# Side-chain requirements for a minibinder against a sigma-70 region 4 domain-containing protein

The site studied here, on an RNA polymerase sigma-70 region 4 domain-containing protein, mixes nonpolar helical surfaces with basic side chains and exposed backbone. A binder must cover the nonpolar parts while leaving the polar groups beside them with suitable partners or access to water. All structures and binding outcomes below are computational predictions, with no experimental measurement behind them.

Target sequence: MLIERLTLGDPAAKELLYDRYAGALYGVVLQLVPVKDRANDVIVKVFAWAFHHINAFHSSGFRTLFAWLLRKTRELAIKEAIPETALTGTELMKKEEGILQQFYILLPASEQQIFRLSYFKGLSITTIARMLAIPEGQVNEILGEAMKAFRKFLKEHWN

Starting minibinder, 88 residues: MSLSEELDEIYDLIGISEEYKQRQKKAIESLNPEGVRLLRQGIRYAFKGEFEKAKKKLIKVLISQPDSPEGNQIALAVIVILDYVDHQ

Here is the predicted structure of the unmutated complex.
Amino acid sequence: MLIERLTLGDPAAKELLYDRYAGALYGVVLQLVPVKDRANDVIVKVFAWAFHHINAFHSSGFRTLFAWLLRKTRELAIKEAIPETALTGTELMKKEEGILQQFYILLPASEQQIFRLSYFKGLSITTIARMLAIPEGQVNEILGEAMKAFRKFLKEHWN
Amino acid sequence: MSLSEELDEIYDLIGISEEYKQRQKKAIESLNPEGVRLLRQGIRYAFKGEFEKAKKKLIKVLISQPDSPEGNQIALAVIVILDYVDHQ
Repeated sequence: MLIERLTLGDPAAKELLYDRYAGALYGVVLQLVPVKDRANDVIVKVFAWAFHHINAFHSSGFRTLFAWLLRKTRELAIKEAIPETALTGTELMKKEEGILQQFYILLPASEQQIFRLSYFKGLSITTIARMLAIPEGQVNEILGEAMKAFRKFLKEHWN
Repeated sequence: MSLSEELDEIYDLIGISEEYKQRQKKAIESLNPEGVRLLRQGIRYAFKGEFEKAKKKLIKVLISQPDSPEGNQIALAVIVILDYVDHQ
């Protein structure tokens, strides 16, 4: 087991853990510390901490090693984050429109509303139906039409 | 590692609520074996930071879902992951 090998200080296990999760955790750090060298330093600290504290994982209440690492990563990234005027040039953080936004604007307003509540707000069909005072069957039908259109959109534009 | 654990990890990374996560995981339980293989490949690419490769796998899963309530719920579960990957 990877956890048991990490507890024993197995160097191959340490490398495997790093290879598996460092990329995703680096992405998380960059959201708070948008300087590559500093973000790398945070990641090094996270894994150094994890290797020294692996015995505490079993009593931590976390179900997965990744959730445990993620919690610590956010903690250290927040400590490293500084309110910076380095982001005053908003062009550095300019986002391109994604696949979903490109699709979403093509939907009729009623389908946009249902899709937004379901996807962006994460609400259940039952909750959406209650909020809009319409039958669950109608919510399902509208969402189904939106999803059909989305699959068609992907086939035509991102295939 | 199990599919359930991989789904826990990717949805925790994205940061959706526990209720939303469990609904998405339940929807994915009915995904066929080829869909599962593609989805796992997409998730693994995402964890490696290979976001264009991840996106390609996730789109293949999405476009292969049937026009049914079950297929639509699976597609929604995968869209959550695709949108995250697309913004990295």

In the starting model, binder helices 4 and 5 lie against target Ile99, Leu100, Tyr119, Met147 and Leu154. Binder helix 2 meets the target backbone around Gly122, while helices 1 and 3 reach target Tyr21 and Phe66. Each design mutates the running best, initially this starting sequence, and all mutations are in the binder.

## The basic patch and the helix 1 flank

Swapped into the running best, p.Asp67Glu and p.Asn72Glu together impair predicted binding. Binder Asp67, in the loop before helix 5, forms a salt bridge with target Arg151, and Asn72 on that helix hydrogen-bonds to the same arginine while touching target Met147. The glutamates instead rest against target Lys148 and Gly144, respectively. Both bonds to Arg151 disappear, suggesting that placement of the polar groups matters more here than added negative charge.

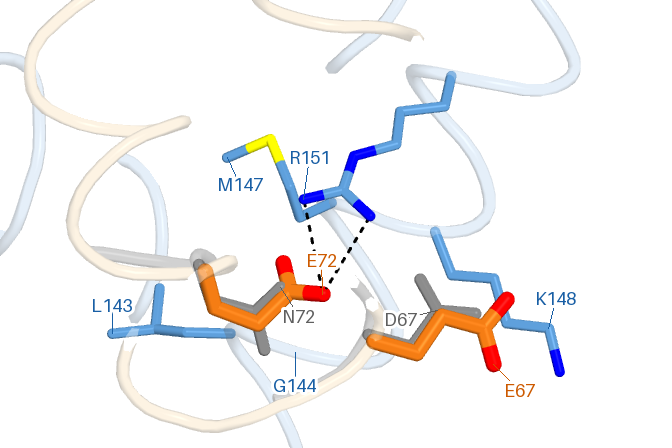
Mutations p.Asp67Glu and p.Asn72Glu, with old side chains in gray, new ones in orange, and target residues including Met147, Lys148 and Arg151 in blue. In every panel, a dashed line is a polar contact in that particular model; the text follows the consensus of the predictions, so the two can differ.

Next to the running best, the p.Asp12Glu variant is predicted to bind worse. Asp12, on binder helix 1, only grazes target Ala67, Leu70 and Arg74, and glutamate is similarly marginal near target Thr64, Ala67 and Leu70. These faint contacts do not explain the cost of an extra methylene.

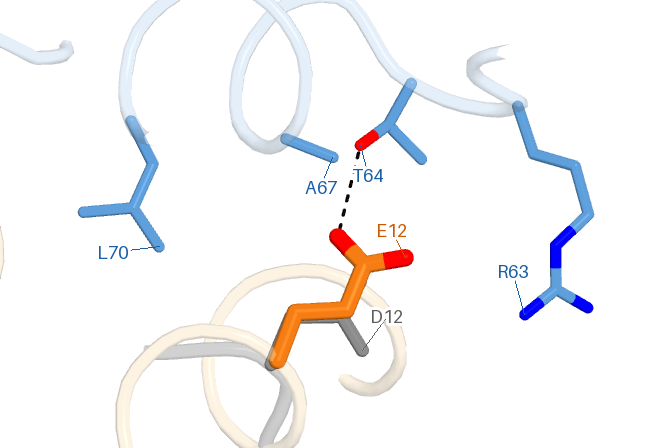
Mutation p.Asp12Glu near target Arg63, Thr64, Ala67 and Leu70.

The combination of p.Glu9Met and p.Lys55Ser severely hurts modelled binding. Beforehand, Glu9 on binder helix 1 hydrogen-bonds to target Tyr21 and lies against it and Phe66, while Lys55 on helix 4 leans on target Ile99. Methionine lacks the carboxylate and serine lacks lysine's long aliphatic stem, so either could contribute. The variant cannot be placed reliably on the target, leaving its new contacts unknown.

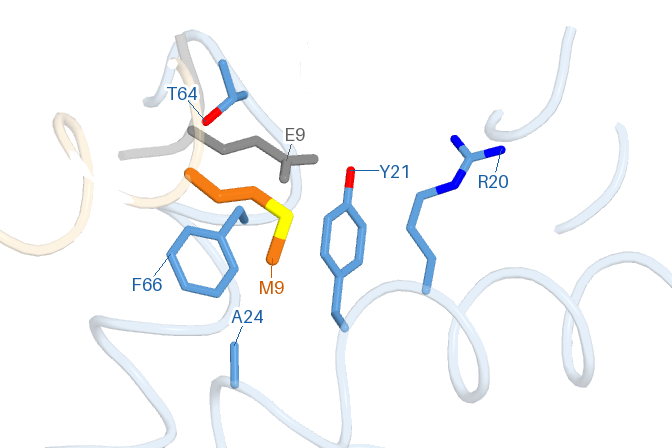
Mutation p.Glu9Met with target Tyr21, Ala24 and Phe66.

Relative to the running best, p.Leu13Asp with p.Ile59Trp weakens the predicted association. On binder helix 1, Leu13 meets target Phe66, whereas aspartate finds no lasting partner. On helix 4, tryptophan retains the contacts of Ile59 with target Leu154 and Trp158 and adds Lys155. The binder shifts, and its Glu9 leaves target Tyr21 and Phe66. Either the charge beside an aromatic ring or the added bulk could be responsible.

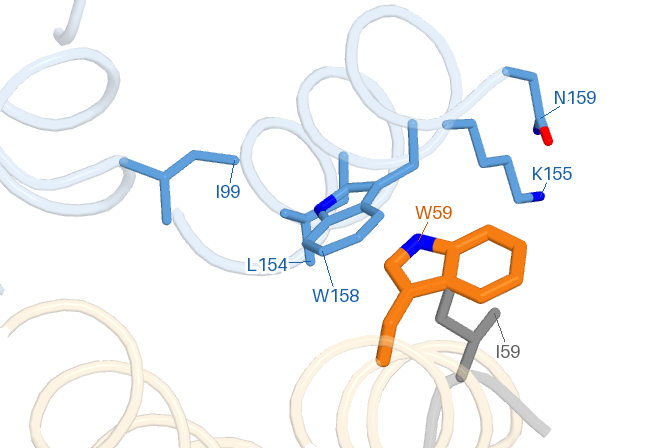
Mutation p.Ile59Trp beside target Leu154, Lys155 and Trp158.

## Around target Tyr119 and Gly122

Introduced into the running best, p.Arg23Lys impairs computed binding. Arg23 on binder helix 2 hydrogen-bonds to the backbone of target Gly122 and rests on Ser124, but lysine merely brushes Gly122. The binder moves, again losing its Glu9 contacts. Since the charge is conserved, the reach and hydrogen-bonding geometry of the guanidinium group probably make the difference.

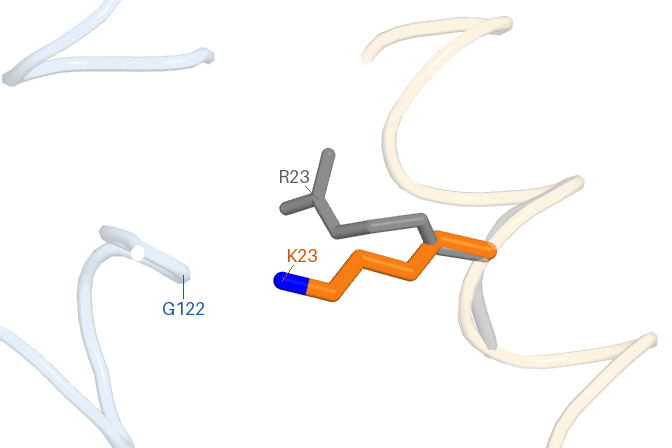
Mutation p.Arg23Lys near target Gly122, with the old binder superimposed on the new pose.

Compared with the running best, the p.Asp83Val variant is expected to bind worse. Asp83 on binder helix 5 touches target Leu100 and Tyr119 and hydrogen-bonds to the tyrosine. Valine touches both but cannot make that bond, and the binder repositions at the expense of its Glu9 contacts. A hydrogen-bond acceptor thus appears useful even among largely nonpolar neighbours.

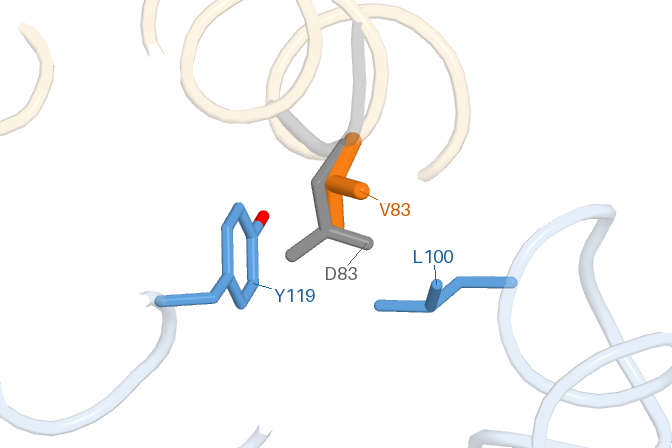
Mutation p.Asp83Val beside target Leu100 and Tyr119, with the old binder overlaid on the new pose.

Evaluated together, p.Ile79Met and p.Val80Lys help predicted binding. On binder helix 5, Met79 occupies the same pocket as isoleucine, formed by target Leu100, Phe115, Tyr119, Met147 and Phe150. Lys80 keeps valine's contact with Tyr119 and adds a hydrogen bond to its backbone. Binder Leu76 also gains packing against that tyrosine, while Asp83 loses it. Flexible methionine may fit better, or lysine's bond may supply the gain; their effects are not separated. Both mutations enter the running best.

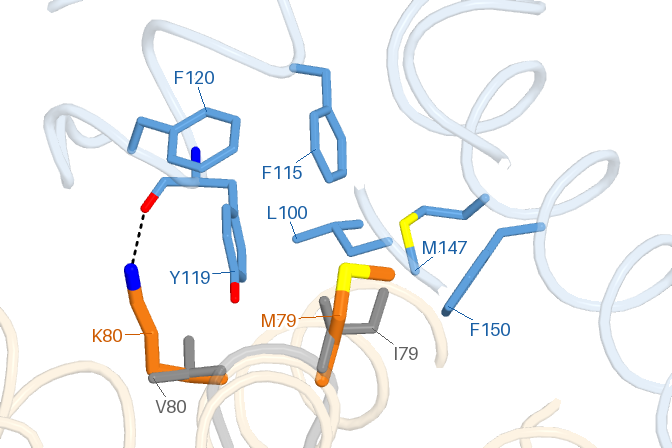
Mutations p.Ile79Met and p.Val80Lys among target Leu100, Phe115, Tyr119, Met147 and Phe150.

## The target's Phe66 and Met147 surfaces

Against this new running best, p.Glu9Met with p.Gln73Trp greatly weakens the modelled association. Binder Met9 stays against target Tyr21 and Phe66 but lacks glutamate's hydrogen bond. On helix 5, tryptophan settles onto target Ile125 and Leu143, which Gln73 only skims. Meanwhile, binder Leu76 loses target Leu143, and binder Asp67 loses a salt bridge that the running best makes with target Lys148. Both designs containing p.Glu9Met fare very poorly, which casts suspicion on it, although neither tests it alone.

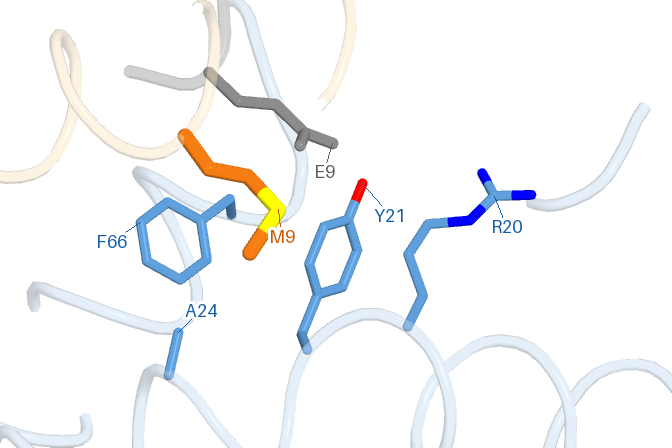
Mutation p.Glu9Met beside target Arg20, Tyr21, Ala24 and Phe66.

Placed in the running best, p.Asp12Lys leaves predicted binding essentially unchanged. Binder Asp12 lies at the fringe of target Leu70 and Arg74, and lysine holds no persistent contact. The pose shifts, and binder Tyr20 gains a hydrogen bond to the backbone of target Ser118. Negative charge at position 12 seems unnecessary, but the mutation is not retained.

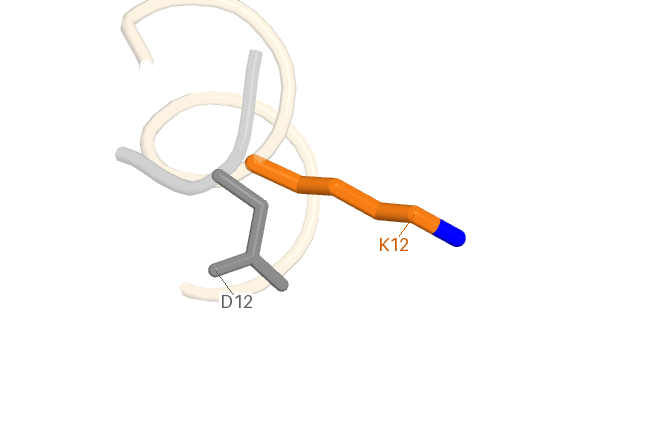
Mutation p.Asp12Lys, with no target residue near enough to be drawn.

Next to the running best, the p.Asn72Tyr variant binds worse in the model. The tyrosine lies against target Gly144 and Met147 but gives up asparagine's hydrogen bond to Arg151. Binder Asp67 keeps only a packing contact with target Lys148, and binder Leu76 leaves target Leu143. As with the earlier glutamate, a larger residue at position 72 seems to disturb the polar network.

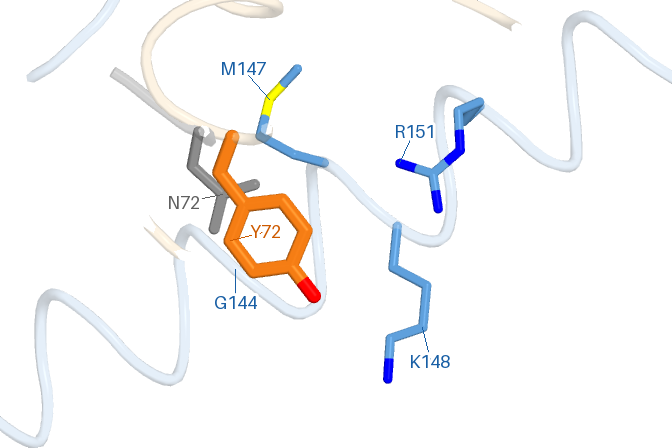
Mutation p.Asn72Tyr with target Gly144, Met147, Lys148 and Arg151.

Pairing p.Phe47Trp with p.Asn72Tyr hurts computed binding. On binder helix 3, tryptophan touches target Tyr21, Ala24 and Phe66, just as phenylalanine does. Binder Tyr72 again lacks the bond to target Arg151, and the salt bridge to target Lys148 is again lost. The tyrosine could account for the decline, and the larger ring at position 47 does not rescue it.

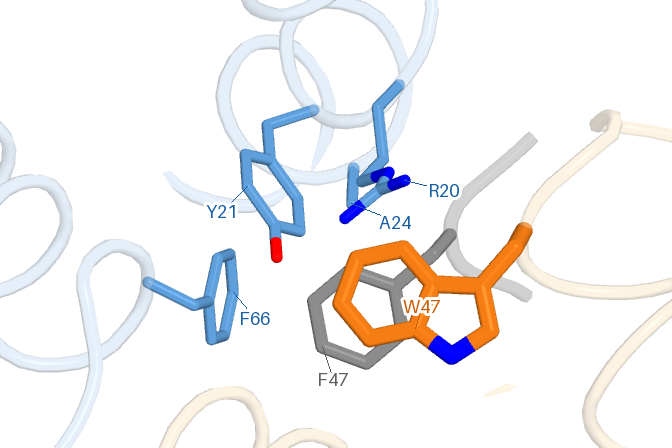
Mutation p.Phe47Trp near target Tyr21, Ala24 and Phe66.

Relative to the running best, p.Leu76Val does not appreciably alter the predicted association. Leu76 on binder helix 5 reaches target Phe115, Tyr119, Leu143 and Met147, while the shorter valine reaches only Met147. Binder Lys80 loses its backbone hydrogen bond and Asp67 its bridge to target Lys148. A new salt bridge between binder Asp8 and target Arg63 may compensate, though the contacts do not fully explain the tolerance. Leucine stays.

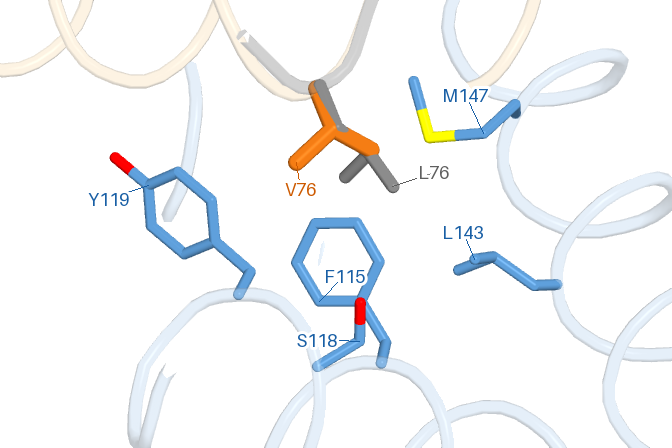
Mutation p.Leu76Val among target Phe115, Tyr119, Leu143 and Met147.

## Binder helix 2 and the interface rim

Swapped into the running best, p.Tyr20Arg boosts predicted binding. Like tyrosine, this arginine on binder helix 2 hydrogen-bonds to the backbone of target Tyr119 and lies against Gly122, while binder Lys80 gives up its own bond to that backbone. A charged donor may suit the carbonyl better, but the contacts alone do not show why the design improves. Arg20 is carried forward with Met79 and Lys80.

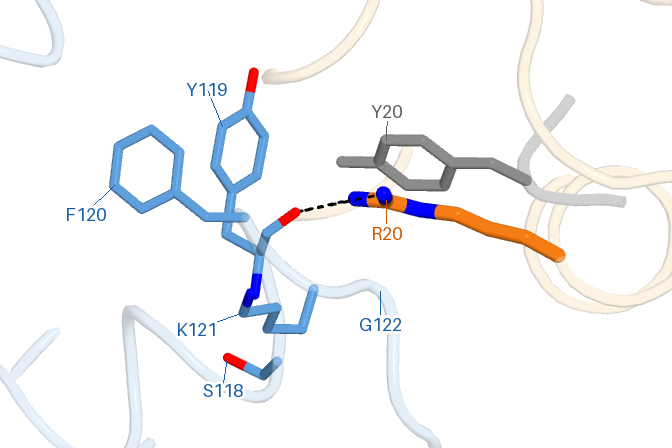
Mutation p.Tyr20Arg alongside the target segment from Ser118 to Gly122.

Compared with the updated running best, the variant carrying p.Phe51Tyr and p.His87Arg is predicted to bind worse. Phe51 on binder helix 4 has no stable target partner, and tyrosine only grazes target Gly23 and Gly27. On helix 5, position 87 trades a glancing contact with target Gly98 for one with Lys95. Elsewhere, binder Pro69 meets target Asn140, but the backbone of binder Gln65 loses its hydrogen bond to target Arg151. That loss may matter, though it cannot be assigned to either mutation.

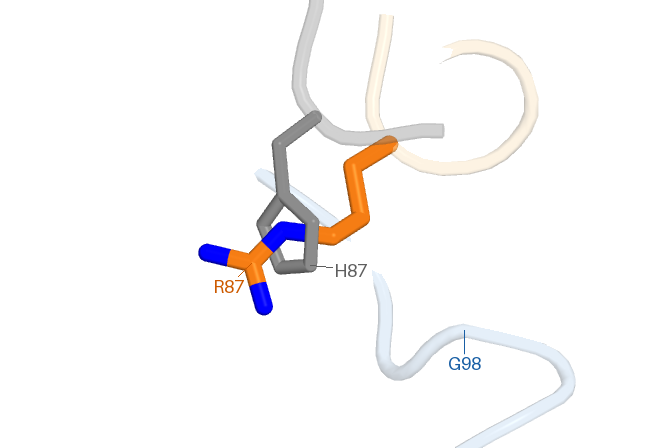
Mutation p.His87Arg near target Gly98.

Evaluated alone, p.Phe47Arg neither clearly helps nor hurts modelled binding. In the running best, binder Phe47 now rests only on target Phe66, and arginine makes no sustained contact. This aromatic pairing apparently contributes little at this stage. The running best keeps phenylalanine.

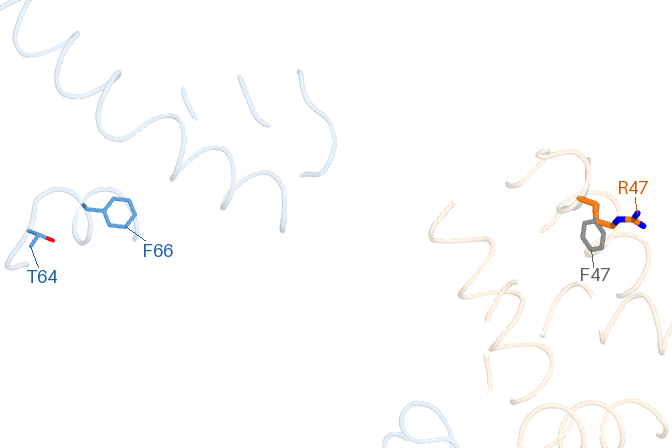
Mutation p.Phe47Arg with target Thr64 and Phe66.

Relative to the running best, p.Glu9Asn with p.Lys48Trp weakens the computed association. Binder Glu9 by now only skims target Thr64, whereas asparagine sits against Phe66. Position 48 on binder helix 3 has no consistent target contact as either lysine or tryptophan. The contacts offer no clear cause, and the two effects cannot be separated.

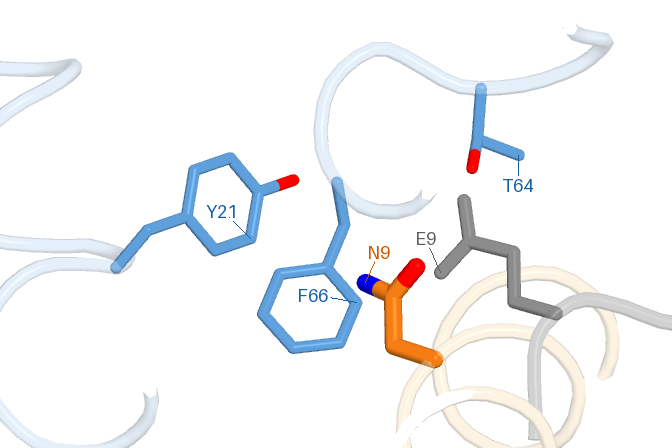
Mutation p.Glu9Asn near target Tyr21, Thr64 and Phe66.

Introduced into the running best, p.Gln24Leu impairs predicted binding. Neither side chain at this position on binder helix 2 steadily engages the target, but the neighbouring Arg23 loses its contact with target Ser124. The effect may therefore be indirect, through the positioning of that arginine.

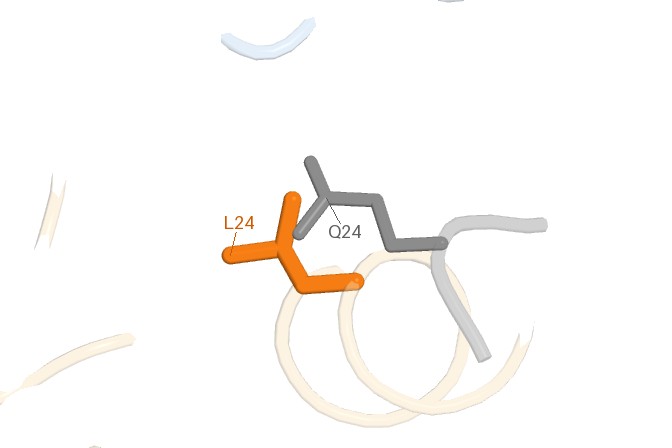
Mutation p.Gln24Leu, with no target residue within drawing range.

## The whole interface

The best design overall carries p.Tyr20Arg, p.Ile79Met and p.Val80Lys. It is predicted to bind far better than the starting minibinder, and its interface is modelled with confidence.

Final sequence: MSLSEELDEIYDLIGISEERKQRQKKAIESLNPEGVRLLRQGIRYAFKGEFEKAKKKLIKVLISQPDSPEGNQIALAVMKILDYVDHQ

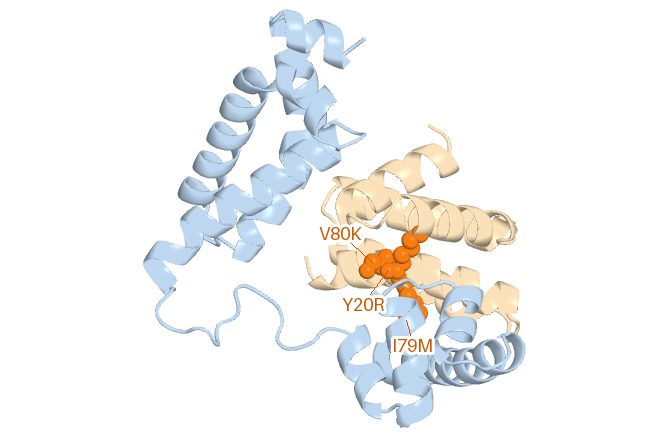
The final complex, with the target in pale blue, the binder in pale orange and side chains that differ from the start as orange spheres.

The predictions favor a nonpolar centre, with binder Met79 in the pocket around target Phe115 and Phe150 and Lys80 along target Tyr119, a pair supported only jointly. Binder Leu76 adjoins them, although valine is tolerated there. Binder Ile59, Leu62 and Ile63 extend the aliphatic surface over target Leu154.

Around this centre, the models favor precisely placed polar groups: arginines at binder positions 20 and 23 for the target backbone at Tyr119 and Gly122, Asp83 for target Tyr119, and the short Asp67 and Asn72 for target Arg151. They disfavor lysine at binder position 23, valine at 83, tyrosine at 72 and, despite little direct contact, glutamate at 12 and leucine at 24. Binder Glu9 is safest retained, although its replacements appear only in pairs. The rim accepts lysine at 12 or arginine at 47, but trading a side-chain hydrogen bond for nonpolar contact repeatedly accompanies weaker predicted binding.